# A minibinder against a Lactobacillaceae GIY-YIG nuclease family protein

A helical leucine, with lysines, a glutamate and tyrosines around it, marks this site on the target, a GIY-YIG nuclease family protein from Lactobacillaceae. All structures and binding effects described here are computed, not measured.

Target sequence: MASNVKHFYMYVLRCGDGSFYGGYTTNLKHRIEQHQSGRGAKYTKSHQPVELIYNEEFNTKSEALKAEYAFKHQSRSAKEQYLKKHNVSLN

Starting binder: QQQIQQLKKQIEQLFEQAEDDDEEATTLQRLYLAAEAGNFDAEFDDEEDEKIYKKFKKKLKGLSKEEKKITWLKQVLKQLKELLERKKKKQ

That leucine is the target's Leu65, and the binder's second helix meets it with Thr26, Gln29 and Leu33. Binder Arg30 forms a salt bridge with target Glu68, while binder Ala37 and Asn39 contact target Tyr69. In the loop before this helix, binder Asp20 lies against target Phe8. All substitutions are in the binder, and each candidate is made from and compared with the current lead, initially the starting design.

## Threonine 26 to methionine, leucine 33 to isoleucine

Predicted affinity falls. Ile33 keeps the contacts with target Leu65 and Lys66 and adds Tyr69. Met26 retains only target Tyr24, losing threonine's packing against Lys61 and Leu65 and its hydrogen bond to Lys61. Those losses may outweigh the gain.

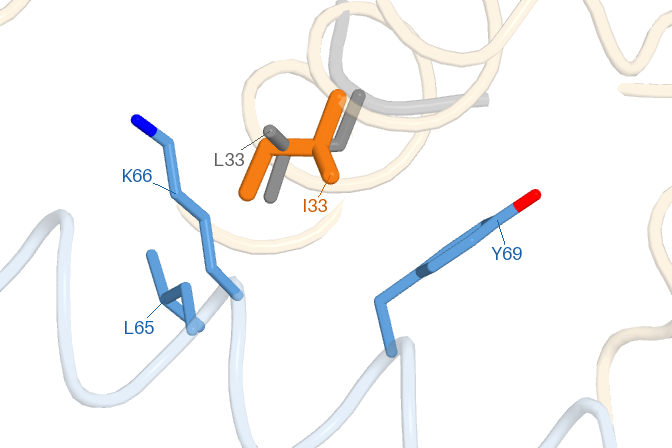
Leucine 33 to isoleucine, with the old side chain gray, the new one orange, and target Leu65, Lys66 and Tyr69 blue. Each close-up shows one of several predicted models, with close polar atoms joined by dashes; the description keeps to bonds found in a majority of the models.

## Leucine 33 to phenylalanine, asparagine 39 to proline

The calculation strongly disfavors this pair. Phe33 adds a contact with target Ser62, but Pro39, which cannot donate a hydrogen bond, loses the link to target Tyr69. The missing bond, a stiffer loop or the bulky ring could each contribute.

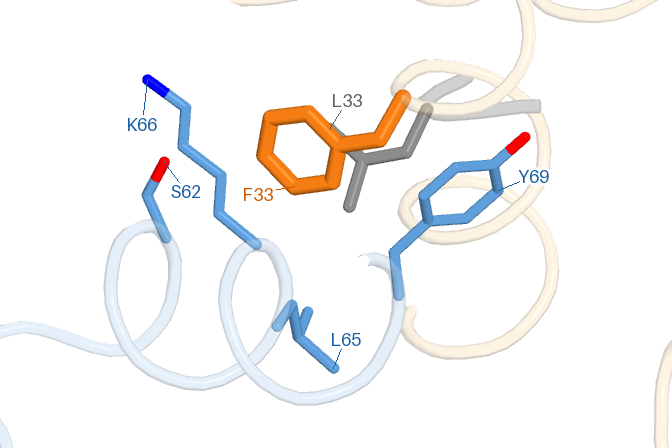
Leucine 33 to phenylalanine beside target Ser62, Leu65, Lys66 and Tyr69.

## Glutamate 19 to arginine, arginine 30 to lysine

Computed binding goes down. Loop position 19 only grazes target Lys61 in either form. Lys30 preserves the salt bridge to target Glu68 and adds packing against Leu65, so the contacts do not explain the decline.

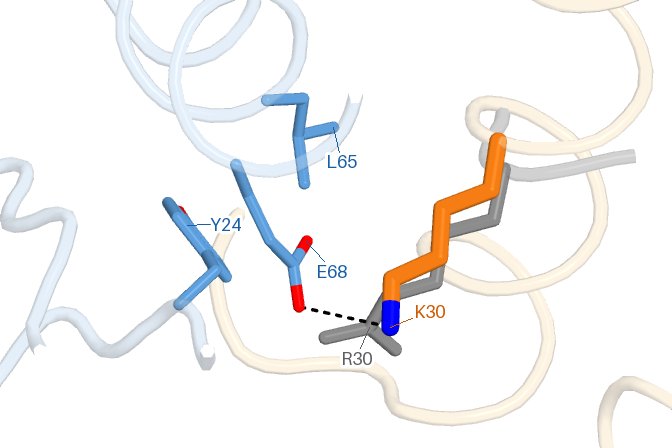
Arginine 30 to lysine near target Tyr24, Leu65 and Glu68.

## Leucine 33 to serine, glutamate 43 to aspartate

The predicted effect is strongly negative, and the binder can no longer be placed reliably. Serine is probably too small and polar to replace leucine against target Leu65 and Lys66. Binder Glu43 only brushes target His73, making it the less likely cause.

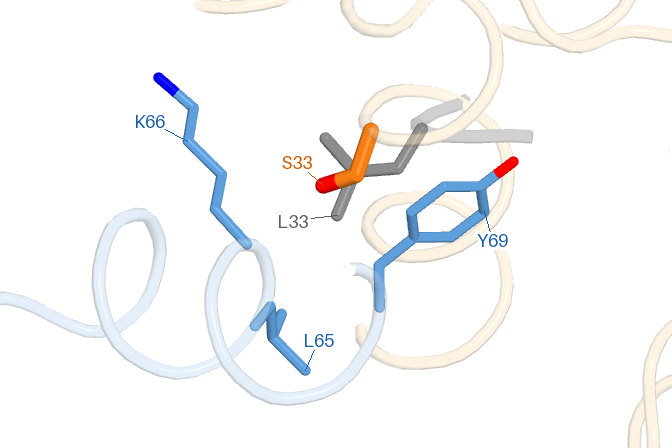
Leucine 33 to serine, with target Leu65, Lys66 and Tyr69.

## Aspartate 21 to tryptophan, asparagine 39 to valine

Predicted affinity falls sharply, with no dependable model of the complex. Valine's side chain cannot reproduce asparagine's hydrogen bond to target Tyr69, and tryptophan adds bulk where aspartate hardly reaches target Thr26. Either loop change could be responsible.

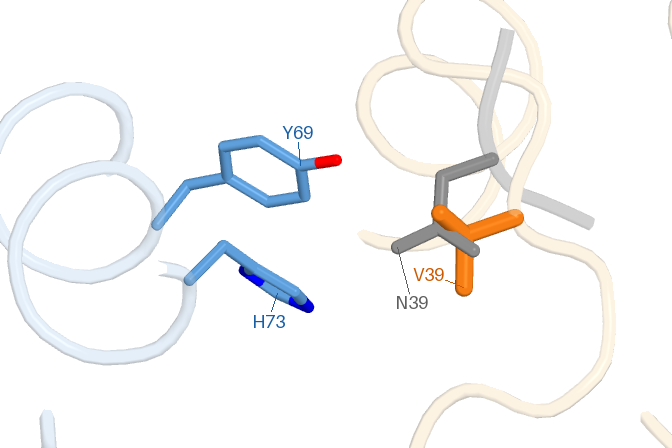
Asparagine 39 to valine near target Tyr69 and His73.

## Glutamine 29 to methionine, aspartate 41 to glutamate

These substitutions are predicted to destabilize the complex. Met29 keeps target Leu65 and reaches Ser62, and binder Arg30 also gains contact with that leucine. Loop position 41 has no lasting partner before or after. The added packing leaves the result unexplained.

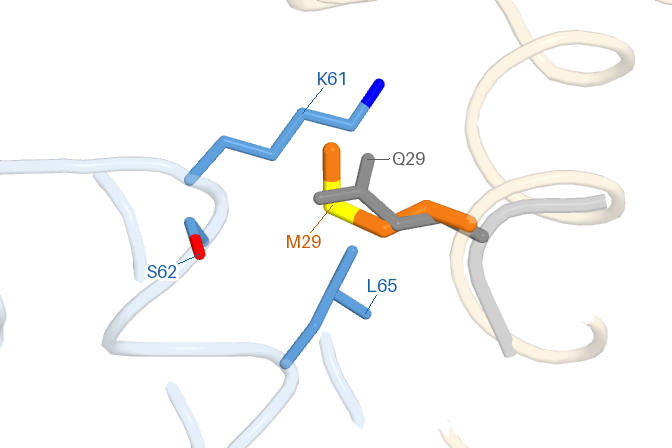
Glutamine 29 to methionine beside target Lys61, Ser62 and Leu65.

## Threonine 26 to lysine, aspartate 45 to tyrosine

Computed binding drops steeply, and the binder shifts. Lys26 stays against target Tyr24 and hydrogen-bonds to its backbone, but leaves Lys61 and Leu65 and sits near target Arg31, probably a repulsive pairing. Tyr45 loses aspartate's faint contact with target Tyr21. New polar contacts form elsewhere, yet binder Asp20 and Ala37 come away from target Phe8 and Tyr69, respectively.

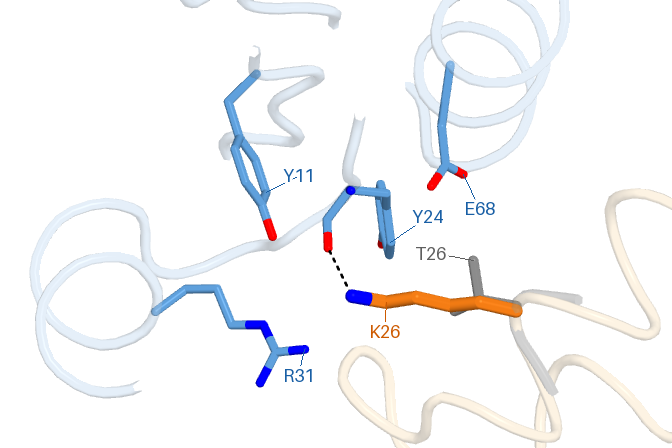
Threonine 26 to lysine near target Tyr24 and Arg31, with the old binder overlaid on the new pose.

## Aspartate 20 to asparagine, glutamine 29 to serine

This candidate is disfavored by the calculation. Asn20 keeps both the packing against target Phe8 and the backbone hydrogen bond to Lys61. The shorter Ser29 scarcely reaches target Leu65, which suggests that lost helix packing is the cost.

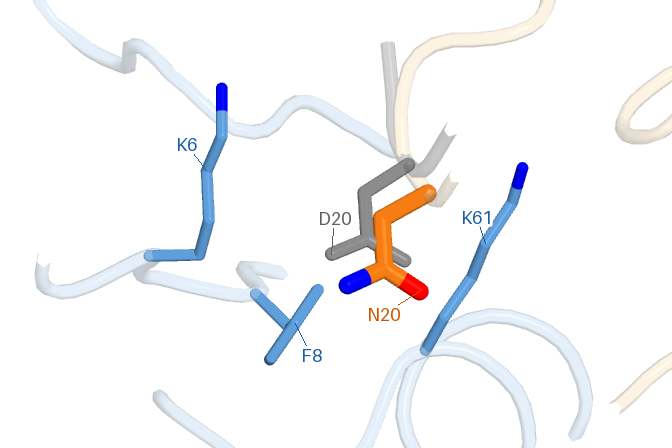
Aspartate 20 to asparagine, with target Lys6, Phe8 and Lys61.

## Aspartate 20 to glutamate, arginine 30 to leucine

A large fall in predicted affinity follows, and the binding mode becomes uncertain. Leucine cannot supply arginine's salt bridge to target Glu68. That is a plausible cause, although a longer acid beside target Phe8 may also matter.

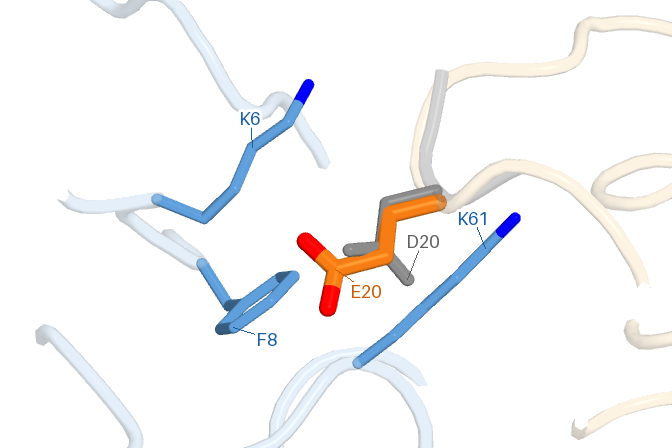
Aspartate 20 to glutamate, overlaid on the earlier pose near target Lys6, Phe8 and Lys61.

## Aspartate 20 to asparagine, aspartate 21 to valine

The predicted effect is negative. This time Asn20 loses target Phe8 and Lys61 and merely skims Lys6, while Val21 gives up a slight contact with target Thr26. Binder Leu33 gains target Tyr69. Since Asn20 holds its contacts when Asp21 is present, valine may be unsettling the loop.

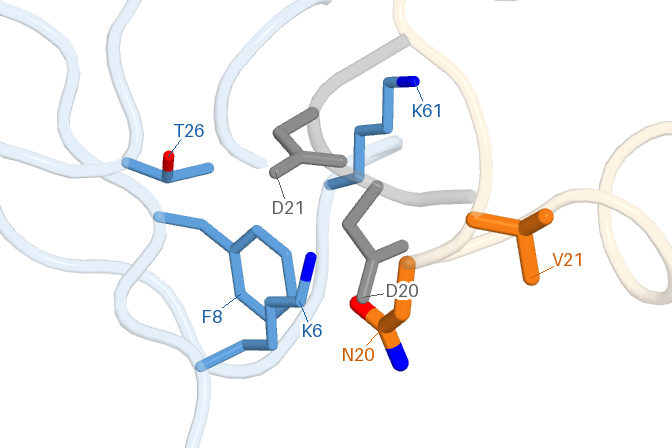
Aspartate 20 to asparagine and aspartate 21 to valine near target Lys6, Phe8, Thr26 and Lys61.

## Aspartate 22 to tyrosine, arginine 30 to asparagine

This pair is predicted to destabilize the complex greatly, and no trustworthy arrangement emerges. Binder Asp22 has only marginal contact with target Lys61, so suspicion falls on Asn30, which is short and has no charge to offer target Glu68.

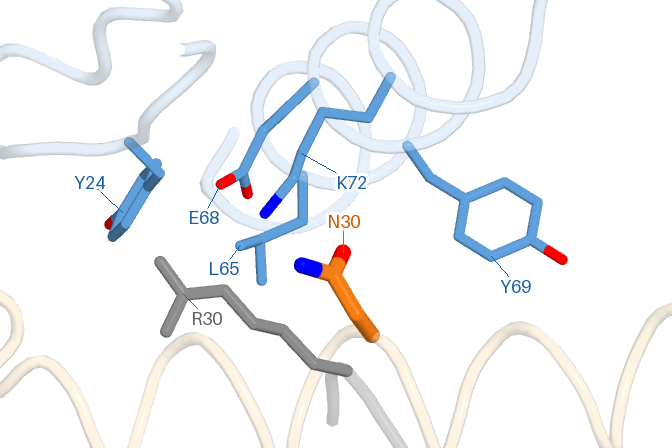
Arginine 30 to asparagine, with target Leu65, Glu68 and Tyr69.

## Aspartate 20 to proline, leucine 60 to isoleucine

Predicted affinity rises, and both substitutions pass into the current lead. Pro20 keeps target Phe8 and the backbone hydrogen bond to Lys61, adding packing against target Lys6 and a backbone hydrogen bond to Tyr24. Its ring may hold the loop in a suitable shape while offering a nonpolar surface. Position 60, in the third helix, makes no persistent target contact either way, though its contribution cannot be separated.

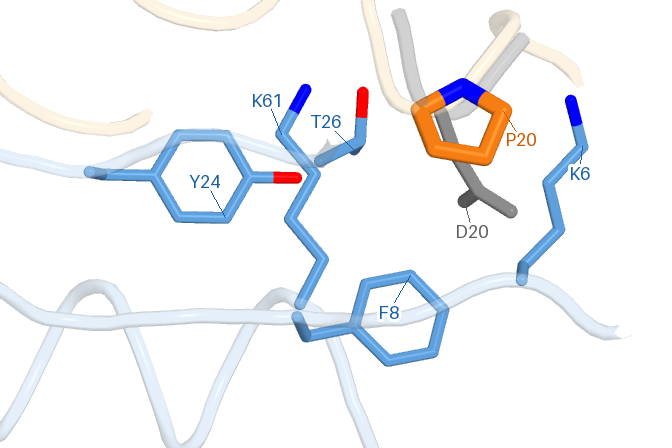
Aspartate 20 to proline among target Lys6, Phe8, Tyr24 and Lys61.

## Proline 20 to tyrosine, glutamine 29 to methionine

The calculation heavily disfavors this candidate. Tyr20 still meets target Lys6, Phe8 and Lys61 but loses the backbone hydrogen bond to Tyr24. Met29 stays on target Leu65, and binder Leu33 gains target Tyr69. A looser loop may be the cost, although Met29 also appears in an earlier disfavored pair.

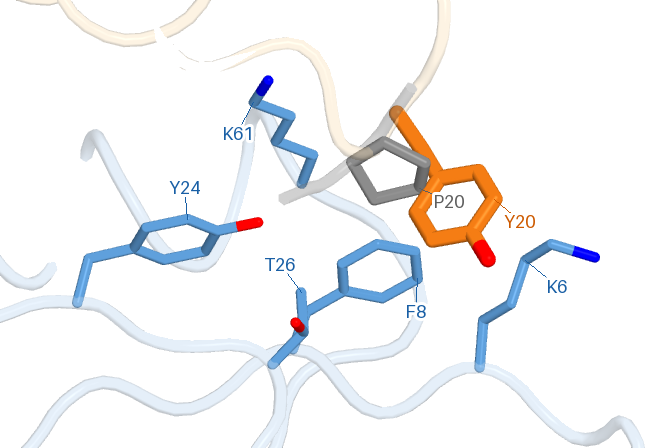
Proline 20 to tyrosine among target Lys6, Phe8, Tyr24 and Lys61.

## Arginine 30 to lysine, leucine 33 to phenylalanine

Computed binding goes far down. Lys30 rests against target Leu65 but now makes no salt bridge with Glu68, while Phe33 meets the same target residues as leucine, Leu65 and Lys66. Lysine may hold the bridge less reliably than arginine's broad guanidinium group, and the ring may fit poorly.

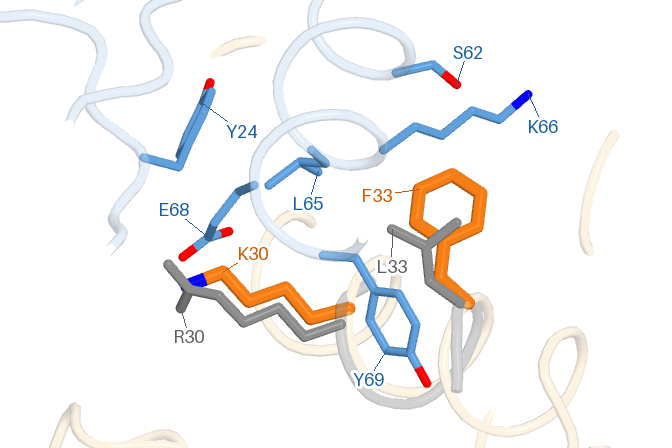
Arginine 30 to lysine and leucine 33 to phenylalanine near target Leu65, Lys66 and Glu68.

## Glutamine 1 to asparagine, leucine 33 to isoleucine

This pair is predicted to stabilize the complex, and the current lead takes on both. The branched Ile33 adds target Tyr69 to Leu65 and Lys66, while position 1 has no stable target contact in either form. Broader nonpolar packing is the likely benefit, suggesting that Met26 is the liability in the earlier candidate containing Ile33.

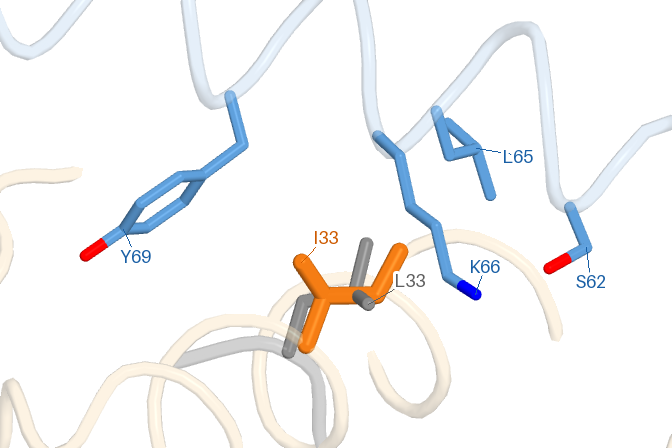
Leucine 33 to isoleucine beside target Ser62, Leu65, Lys66 and Tyr69.

## Arginine 30 to threonine, alanine 37 to methionine

Predicted affinity plunges, leaving the binder's placement unresolved. In the current lead, Arg30 both lies against target Leu65 and pairs with Glu68, a double role for which threonine lacks the length and charge. Methionine may also crowd target Tyr69 where alanine fits.

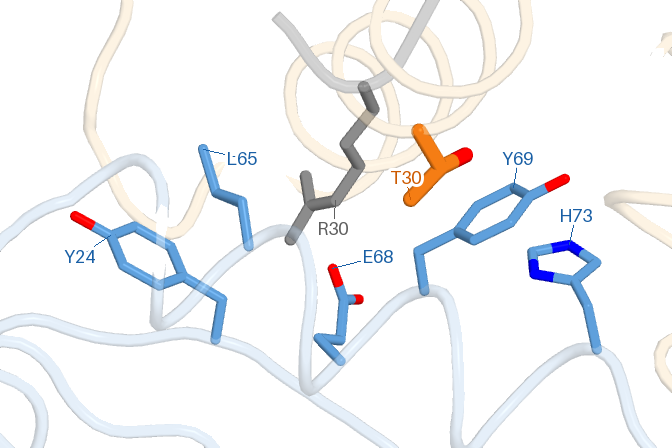
Arginine 30 to threonine, with target Leu65, Glu68 and Tyr69.

## Isoleucine 33 to lysine, aspartate 45 to lysine

The predicted effect is large and negative, with no reliable structure to inspect. Lys33 would bring a charge to the packing around target Leu65, Lys66 and Tyr69. In the current lead, Asp45 contacts target Tyr21 and forms a salt bridge with Lys72, so reversing its charge probably adds repulsion.

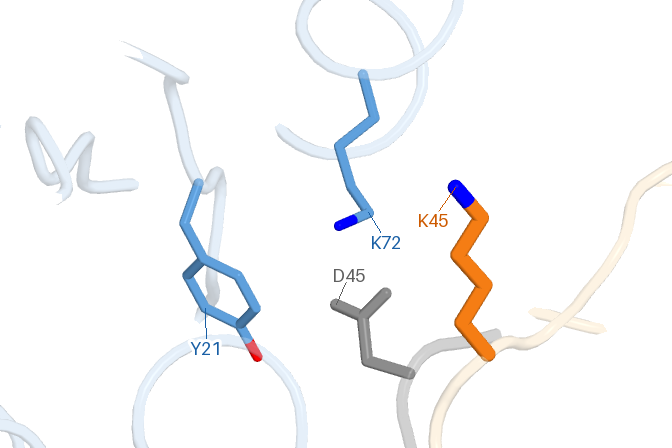
Aspartate 45 to lysine, overlaid on the earlier pose near target Tyr21 and Lys72.

## Arginine 30 to proline, glutamate 47 to serine

Computed binding falls markedly, and the modelled arrangement is doubtful. The substitutions remove the charges that pair Arg30 with target Glu68 and Glu47, in the binder's third helix, with target Lys42. Proline may also distort the second helix.

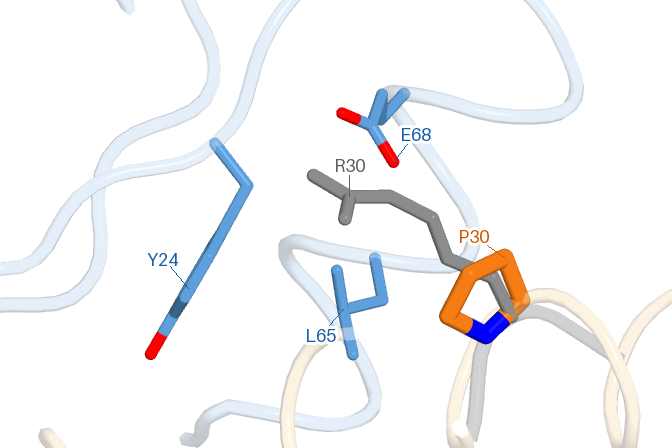
Arginine 30 to proline, overlaid on the earlier pose near target Tyr24, Leu65 and Glu68.

## Arginine 30 to serine, glutamate 47 to isoleucine

This candidate is strongly disfavored by the calculation. Ser30 only grazes target Leu65 and Glu68, Ile47 loses target Lys42, and binder Thr26 slips off target Leu65. The missing salt bridges probably matter even without a helix-breaking proline, though their shares are unknown.

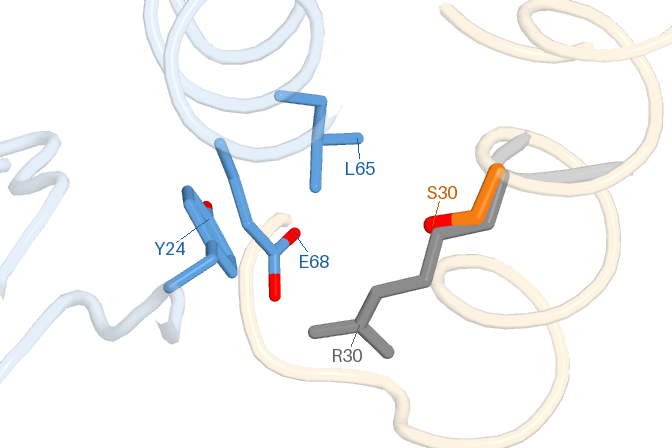
Arginine 30 to serine near target Tyr24, Leu65 and Glu68.

## The final design and what the target wants

The best design combines glutamine 1 to asparagine, aspartate 20 to proline, leucine 33 to isoleucine and leucine 60 to isoleucine. The calculation favors it strongly over the start and models its interface with confidence.

Final binder: NQQIQQLKKQIEQLFEQAEPDDEEATTLQRLYIAAEAGNFDAEFDDEEDEKIYKKFKKKIKGLSKEEKKITWLKQVLKQLKELLERKKKKQ

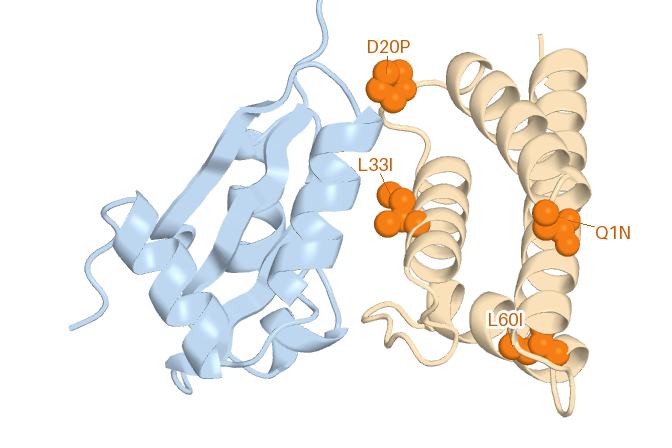
The final complex, with the target pale blue, the binder pale orange and side chains that differ from the start as orange spheres.

The predictions favor a binder helix that covers target Leu65 using positions 26, 29, 30 and 33. They prefer a compact, hydrogen-bonding threonine at 26 for target Lys61, glutamine at 29, arginine at 30 for target Glu68, and a branched nonpolar isoleucine at 33 that reaches target Tyr69. The binder's small Ala37 and polar Asn39 also engage that tyrosine.

Outside this helix, the predictions favor proline at 20 against target Lys6 and Phe8. The final model also pairs binder acids at 21, 45 and 47 with target Lys6, Lys72 and Lys42, respectively.

The calculation disfavors candidates that replace Arg30 or Asn39, lengthen residue 26, put an aromatic, small polar or charged residue at 33, or remove those acids. Because every candidate carries paired substitutions, each preference at a single position remains an inference.